The target is a filamentous haemagglutinin FhaB/tRNA nuclease CdiA-like TPS domain-containing protein from Cyanophyceae.

Target sequence: MFVKSLSGRWFCGLGIVGSAIVLSANCSEAQIIPDNTLGAESSVVTPNVVIRGIPSNRIDGGATRGANLFHSFQDFNIGEGRGAYFSNPVGIANILSRVTGSNPSNILGRLGVLSNANLFFINPNGIIFGQNARLDVGGSFLASTANSLVFDQNFEFSTTNPQAPPLLTVKVPNGLQFGDNSGSIRTQSTVLQVPQGNTLALVGSEVRQC

Starting minibinder: MKDKWYSILIITTDGEIPKIDSDDDKEAELISVEYLEGNTIIYTFRVKVKDNNRINFDSIKVYKE

In silico complex, binder last:
Amino acid sequence: MFVKSLSGRWFCGLGIVGSAIVLSANCSEAQIIPDNTLGAESSVVTPNVVIRGIPSNRIDGGATRGANLFHSFQDFNIGEGRGAYFSNPVGIANILSRVTGSNPSNILGRLGVLSNANLFFINPNGIIFGQNARLDVGGSFLASTANSLVFDQNFEFSTTNPQAPPLLTVKVPNGLQFGDNSGSIRTQSTVLQVPQGNTLALVGSEVRQC
Amino acid sequence: MKDKWYSILIITTDGEIPKIDSDDDKEAELISVEYLEGNTIIYTFRVKVKDNNRINFDSIKVYKE
Repeated sequence: MFVKSLSGRWFCGLGIVGSAIVLSANCSEAQIIPDNTLGAESSVVTPNVVIRGIPSNRIDGGATRGANLFHSFQDFNIGEGRGAYFSNPVGIANILSRVTGSNPSNILGRLGVLSNANLFFINPNGIIFGQNARLDVGGSFLASTANSLVFDQNFEFSTTNPQAPPLLTVKVPNGLQFGDNSGSIRTQSTVLQVPQGNTLALVGSEVRQC
Repeated sequence: MKDKWYSILIITTDGEIPKIDSDDDKEAELISVEYLEGNTIIYTFRVKVKDNNRINFDSIKVYKE
């Protein structure tokens, strides 16, 4: 039996009659759950959309600031054989995503963007890319266990003091601000890639290819 | 208070070579290069930053020879 989302525990394949629960959408631990920190501009998740051949969560909404699209989640996980895809309006160059909850992100399937925007993803609790994890990102990709993405005028898109971005947060982020106790990034995948001319970076206090 | 080490993995598939320069505020070192299938190369850097736990993106450059 699953316990609440804070524990993040899974009993996949364990044999309680409620094991069908493990198969259903599977448990909030495998899901993408928006938080409230963007207010009226909150992220919107539509489950079970087939995108590029796989069942996926489609992510809409978010806070637009010029060419930047900001998203904020309590939890962000992708199950094996499934996808998560950011959708965005025309004119977005950067998608910037934070996890404000207390759980690491388990990326066991495909993480993608429907446009050619860059994707920045931060979760200070840790990030795991499973052996079958893949990217479908047409721009650059950054994943980090930083607390925040740093912008001009020292605005921080923060996981620990999560506020909506000011209206003038329209430029690319220029850095990462770490806290004292960041989680690790671990990847078992050998197929993470982005198209030529773009950068794929994993940044944390500990980053490991397993 | 304490300087802190960070790890940066940069993954390339097209022969580009990442470089992270040391400067007054940080020390950077390439630790390993791993060659995988499909022309995938994983570059692992460690970076020690002074005092502020902050990594600026301008310090990460990617080049072709």

All structures and outcomes here are computed predictions rather than measurements, so real binding may differ.

## Variant 1

Problem: Would the binder mutations S7→M/N52→L/N53→V tighten or loosen the predicted grip on the target?

Solution: Loosen it greatly. M7 keeps serine's contacts, but binder residues 52 and 53 lose their backbone hydrogen bonds to the target's Q177–F178 stretch. The binder shifts, and its V53 replaces I55 in pairing with target L176. This suggests that the more hydrophobic loop pulls the neighbouring strand out of register.

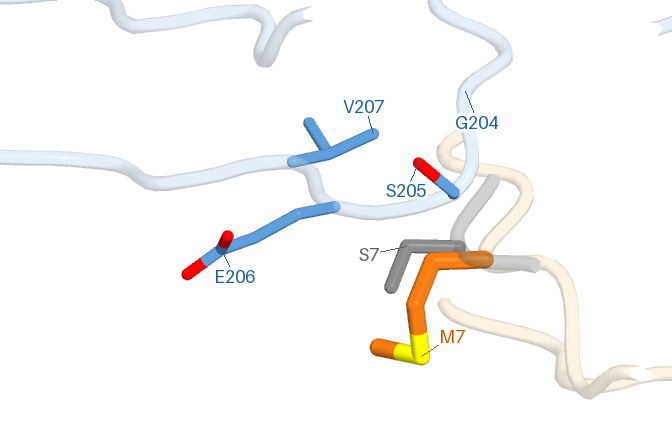
S7→M beside target G204 to V207, with the old side chain gray, the new one orange and target residues blue. Dashes in these pictures mark polar contacts in a single prediction; the text goes by what most predictions agree on, which may be fewer bonds.

## Variant 2

Problem: Is predicted binding preserved in the Y6→K/R54→D/I55→F variant?

Solution: No, it's sharply reduced. The binder's R54 rests against target V150 and Q177, whereas the short aspartate hardly reaches the surface. Binder K6 loses target S205, and F55 trades target F178 for L176 and V203. Lost packing is a plausible cause, though no mutation can be singled out.

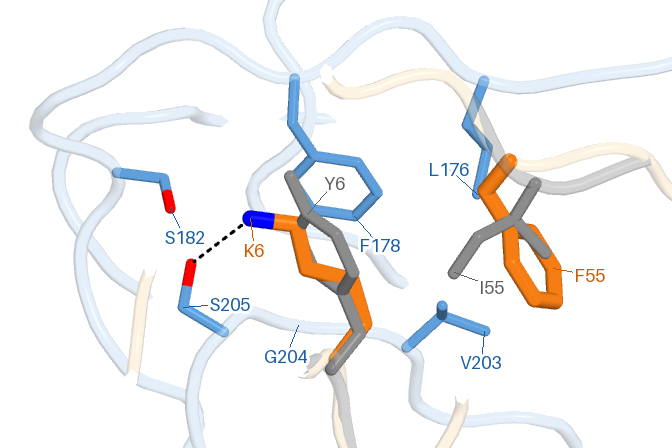
I55→F and Y6→K near target L176, F178, V203 and S205.

## Variant 3

Problem: Could L9→Y/I10→F/F57→Y give the binder a tighter modelled hold?

Solution: No, a much looser one. The binder's F57 nestles among target F120, L142, L149 and P173 to L176. Tyrosine loses the L149 contact, perhaps because its hydroxyl suits this oily pocket poorly. Binder Y9 and F10 add contacts, with target L202 and T199 respectively, but either could still contribute to the drop.

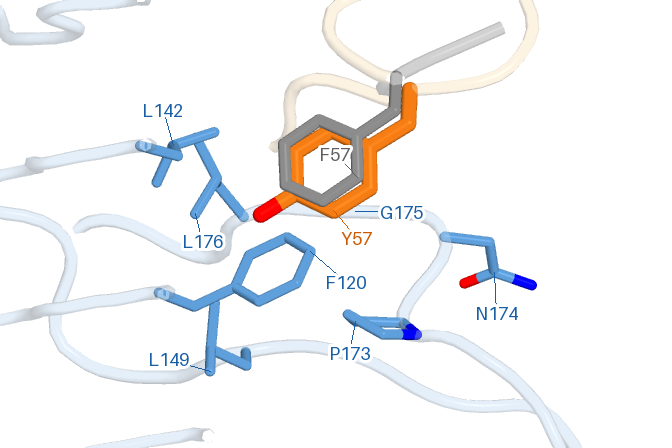
F57→Y among target F120, L142, L149 and L176.

## Variant 4

Problem: Would K4→L/I11→S/N52→I strengthen or weaken the computed grip?

Solution: Weaken it considerably. The binder's I11 lies against target L192 and L200, and the small, polar serine reaches only L200. Binder L4 also loses lysine's hydrogen bond to target D180, while I52 keeps the backbone bond to target Q177. Uncovering a hydrophobic patch may explain part of the loss.

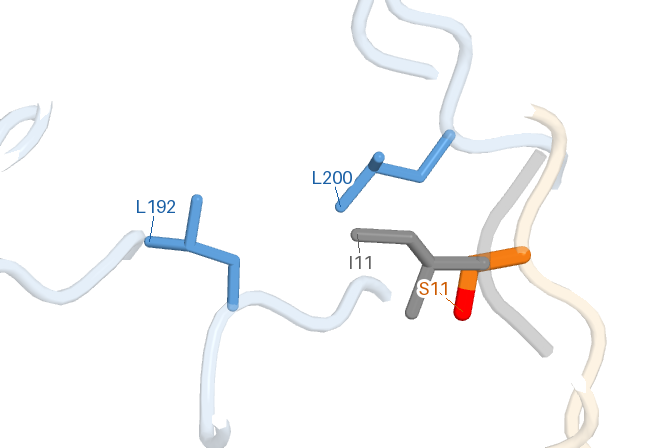
I11→S beside target L192 and L200.

## Variant 5

Problem: Does predicted binding survive S7→Q/L9→K?

Solution: Yes, essentially unchanged, so the starting design stays. Both binder residues keep their backbone pairing with target G204 and L202. Glutamine adds a hydrogen bond to target V207 and lysine reaches target R208, without evident benefit. Strand pairing uses backbone atoms, which may explain the tolerance.

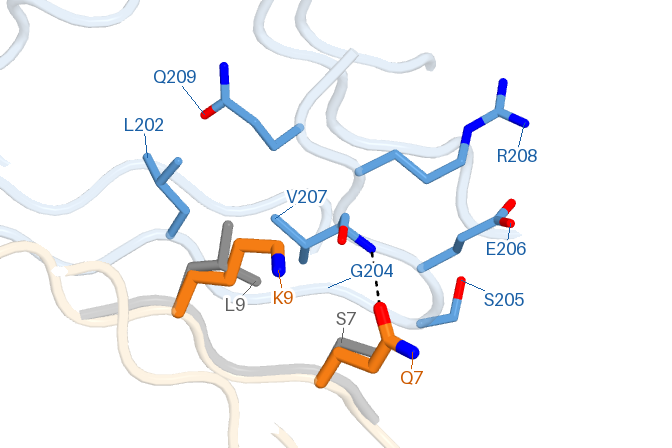
S7→Q and L9→K along target L202, G204, V207 and R208.

## Variant 6

Problem: Could Y6→N/L9→I/F57→L make the predicted hold firmer?

Solution: No, it becomes far looser. Leucine at binder position 57 still pairs with target N174 but falls short of F120, L142 and L149. Binder N6 loses target F178, while I9 keeps leucine's contacts. Removing the aromatic rings probably costs more than new contacts elsewhere repay.

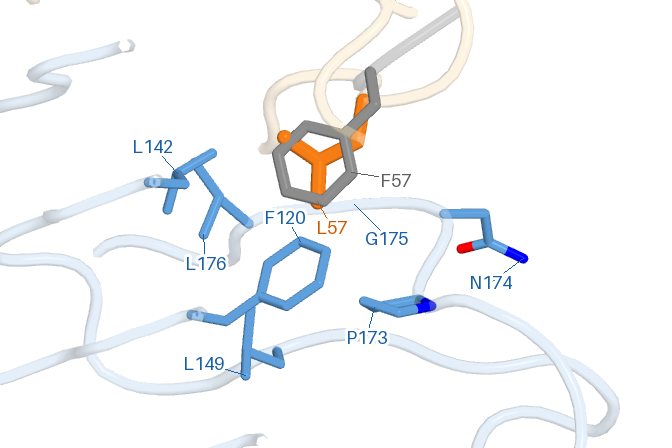
F57→L with target F120, L142, L149 and N174.

## Variant 7

Problem: Would S7→D/L9→V/N53→Y tighten or loosen the modelled grip?

Solution: Neither, likely. Binder D7 gains contact with target E206 and a hydrogen bond to V207, while V9 keeps leucine's partners. Binder Y53 retains the loop's backbone bonds and adds a hydrogen bond to target D180. The extra contacts bring no clear gain, and the variant is set aside.

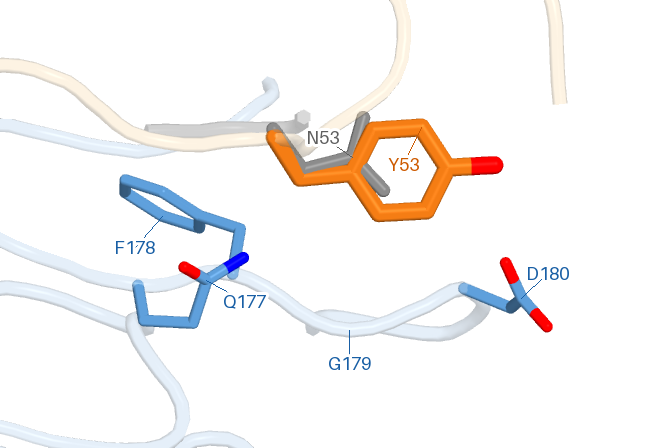
N53→Y beside target Q177 to D180.

## Variant 8

Problem: Is computed binding maintained with I8→V/L36→S/N53→T?

Solution: Yes, at about the same level. Binder V8 still touches target V203, and S36 swaps packing for a hydrogen bond to target T190. Binder T53 adds hydrogen bonds to target Q177 and F178 as its neighbour N52 loses one. These trades appear to balance, and none is carried forward.

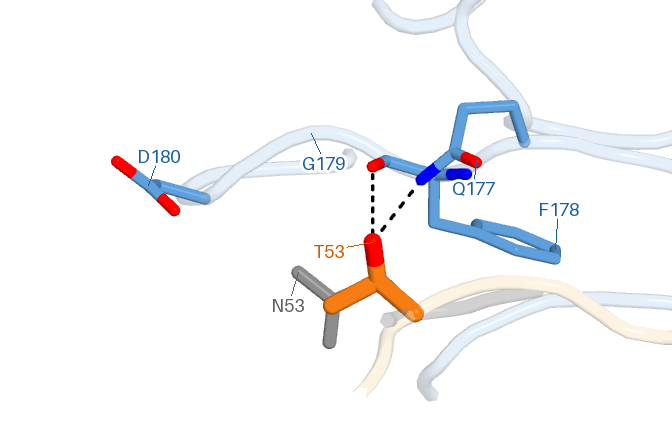
N53→T beside target Q177 and F178.

## Variant 9

Problem: Could S7→Y/E16→H give a tighter predicted hold?

Solution: No, the hold stays similar, and neither mutation is kept. Binder Y7 preserves the pairing with target G204 and adds contact with S205. Binder H16 settles against target Q196, where glutamate only grazes that loop. Position 7 seems to have room even for a ring.

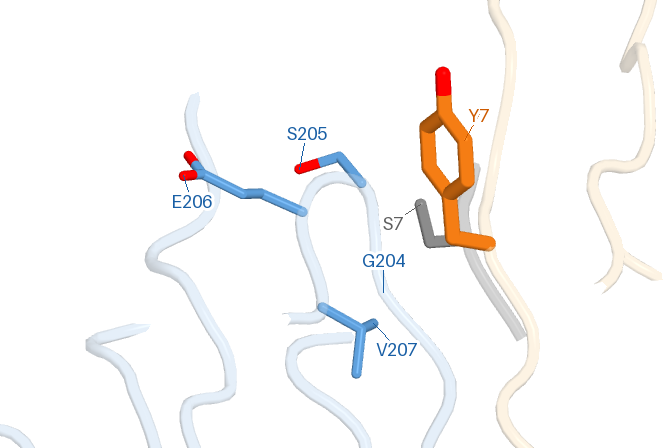
S7→Y alongside target G204 to V207.

## Variant 10

Problem: Would W5→H/I10→K/R54→H firm up or slacken the expected grip?

Solution: Slacken it substantially. Binder H54 keeps target V150 and bonds to the backbone of L176, but loses arginine's packing against Q177. Binder K10 gains pairing with target L200, and H5 remains peripheral. With gains offsetting losses, the contacts don't clearly explain so large a drop.

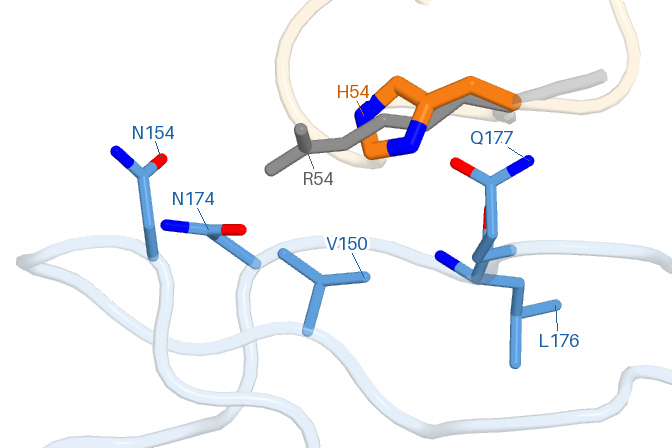
R54→H near target V150, L176 and Q177.

## Variant 11

Problem: Is modelled binding preserved in the S7→E/I55→Y variant?

Solution: No, it's greatly reduced. The binder's I55 pairs with the backbone of target L176 and leans on F178, and tyrosine does neither. Binder E7 makes the same contacts as the tolerated glutamine, so disrupted pairing at 55 is the likelier cause, although the new charge could also matter.

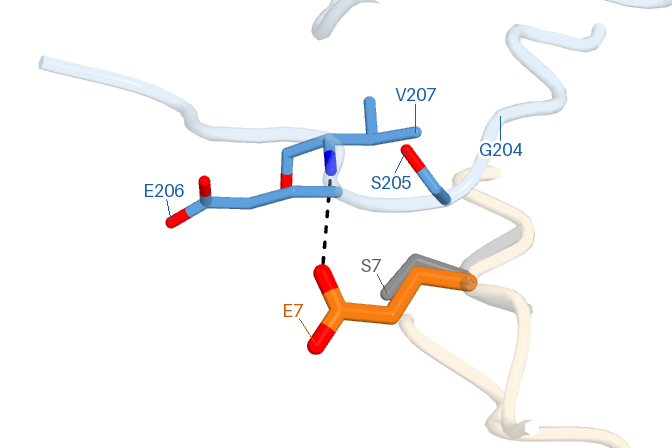
S7→E alongside target G204 to V207.

## Variant 12

Problem: Could N52→T/N53→L/N56→L secure a tighter computed hold?

Solution: No, a far looser one. Binder residue 52 leaves target Q177 for F178 to D180, and the binder's D51 ends up near the target's D180. Repulsion between these acids in the rearranged loop may contribute. Binder L53 and L56 keep the contacts of the asparagines they replace.

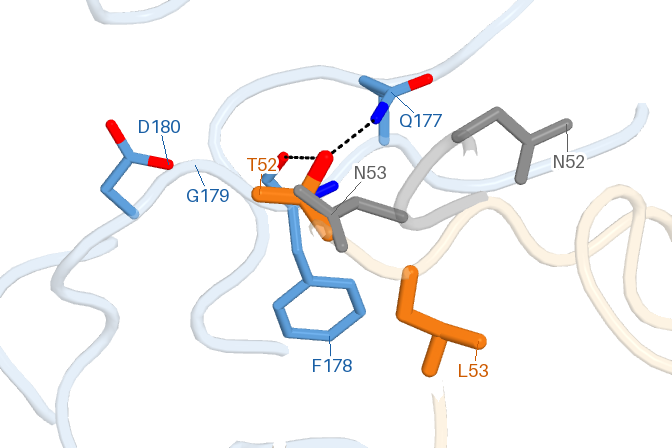
N53→L and N52→T beside target Q177 to D180.

## Variant 13

Problem: Would D14→S/N56→D tighten or loosen the predicted grip?

Solution: Tighten it, making this the best design so far, and both mutations carry forward. The contacts don't show why: binder residue 14 still rests on target Q196, and 56 still only brushes target N174 and G175. Relocating a negative charge may help, but neither mutation is tested alone.

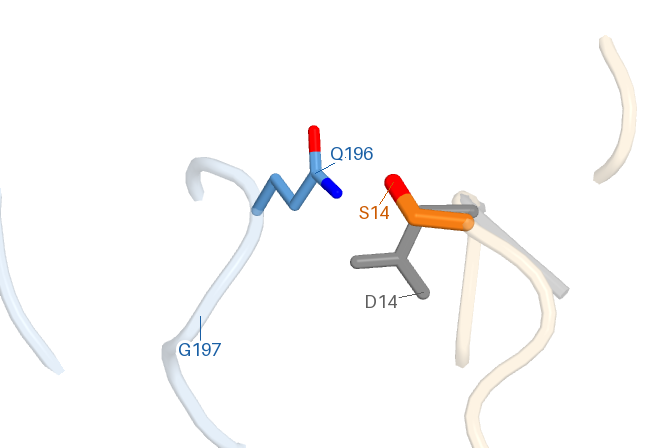
D14→S near target Q196 and G197.

## Variant 14

Problem: Is predicted binding preserved when W5→Y/S7→D/L9→V is added?

Solution: Preserved and improved, so all three join the best design so far. Binder D7 adds contact with target E206 and a hydrogen bond to V207's backbone. Binder V9, a good strand former, now also sits against target L202, while Y5 stays marginal. D7 and V9 bring no gain in variant 7, so the benefit may depend on Y5 or the other sequence differences.

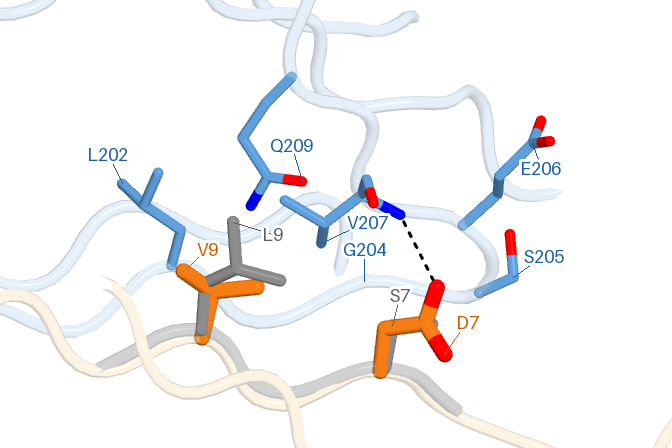
S7→D and L9→V along target L202, G204, E206 and V207.

## Variant 15

Problem: Could Y6→F/N52→P tighten the modelled hold?

Solution: No, it loosens. Binder F6 keeps tyrosine's contacts with target F178, G204 and S205, but P52 loses the backbone hydrogen bond to target Q177. Proline restricts the backbone and has no amide hydrogen, making it the likelier cause.

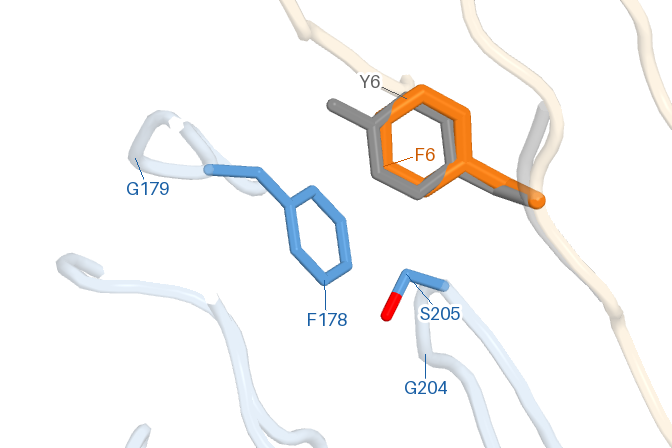
Y6→F near target F178, G204 and S205.

## Variant 16

Problem: Would D56→L/F57→V strengthen or weaken the predicted grip?

Solution: Weaken it severely. Binder V57 keeps its backbone pairing with target N174 but no longer reaches F120, L142 or L149. Like aspartate, binder L56 scarcely meets the target. The vacated pocket probably dominates, though removing the charge at 56 may add to the cost.

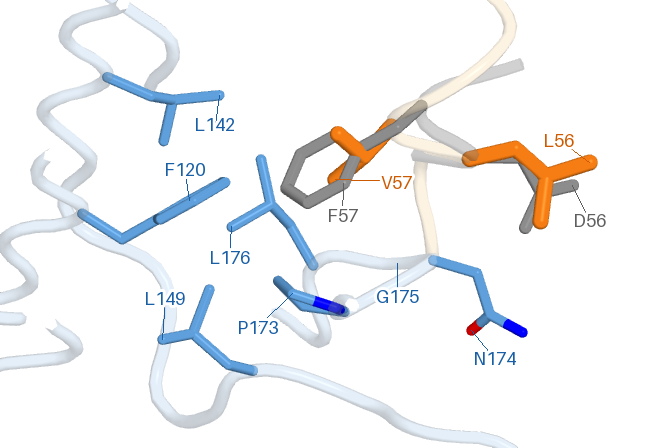
F57→V and D56→L with target F120, L142, L149 and N174.

## Variant 17

Problem: Does computed binding hold up under Y6→L/E34→S?

Solution: Yes, it's essentially preserved, and the best design so far stands. Binder L6 loses target G204 but still covers F178 and S205, suggesting that a ring is optional here. Binder S34 gives up only a glancing contact with target Q209.

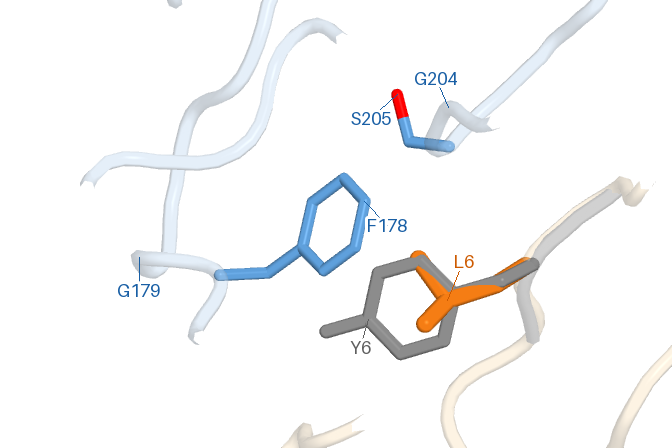
Y6→L near target F178, G204 and S205.

## What this target wants

The best design overall is variant 14, which carries W5→Y/S7→D/L9→V/D14→S/N56→D. It is predicted to bind better than the start, with a confidently modelled interface.

Final sequence: MKDKYYDIVIITTSGEIPKIDSDDDKEAELISVEYLEGNTIIYTFRVKVKDNNRIDFDSIKVYKE

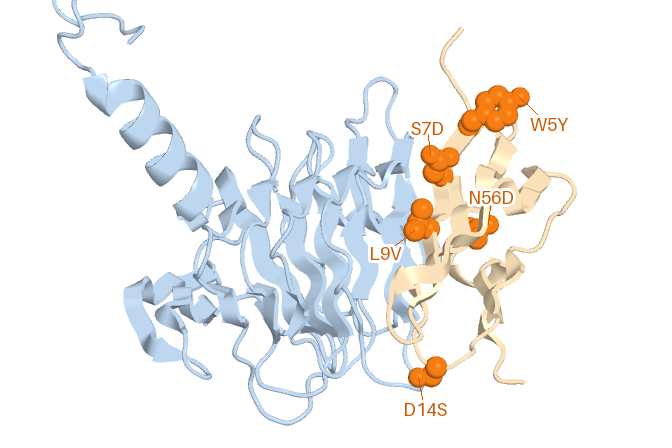
The final complex, with the target pale blue, the binder pale orange and side chains that differ from the start as orange spheres.

The predictions favor a binder that pairs backbone to backbone along two target strands. Binder positions 7, 9 and 11 meet target G204, L202 and L200, while 53, 55 and 57 meet target F178, L176 and N174.

Side-chain preferences are inferences, since every variant combines mutations. The clearest is phenylalanine at 57, filling the pocket of target F120, L142 and L149. The predictions also favor isoleucine at 11 and 55, a sizeable hydrophobic group at 6, and arginine at 54, which forms a salt bridge with target E156 in the final model. Positions 7 and 9 tolerate varied chemistry, with aspartate and valine appearing in the best combination alongside binder Y5, S14 and D56.

The models argue against shrinking residue 57 or giving it a hydroxyl, putting a ring at 55, and shortening 11 or 54. Every variant that replaces binder N52 also fares worse, whereas 53 accepts tyrosine or threonine with its backbone bonds intact. Extra contacts alone are a poor guide: the favored designs keep the strands paired and the hydrophobic pocket filled.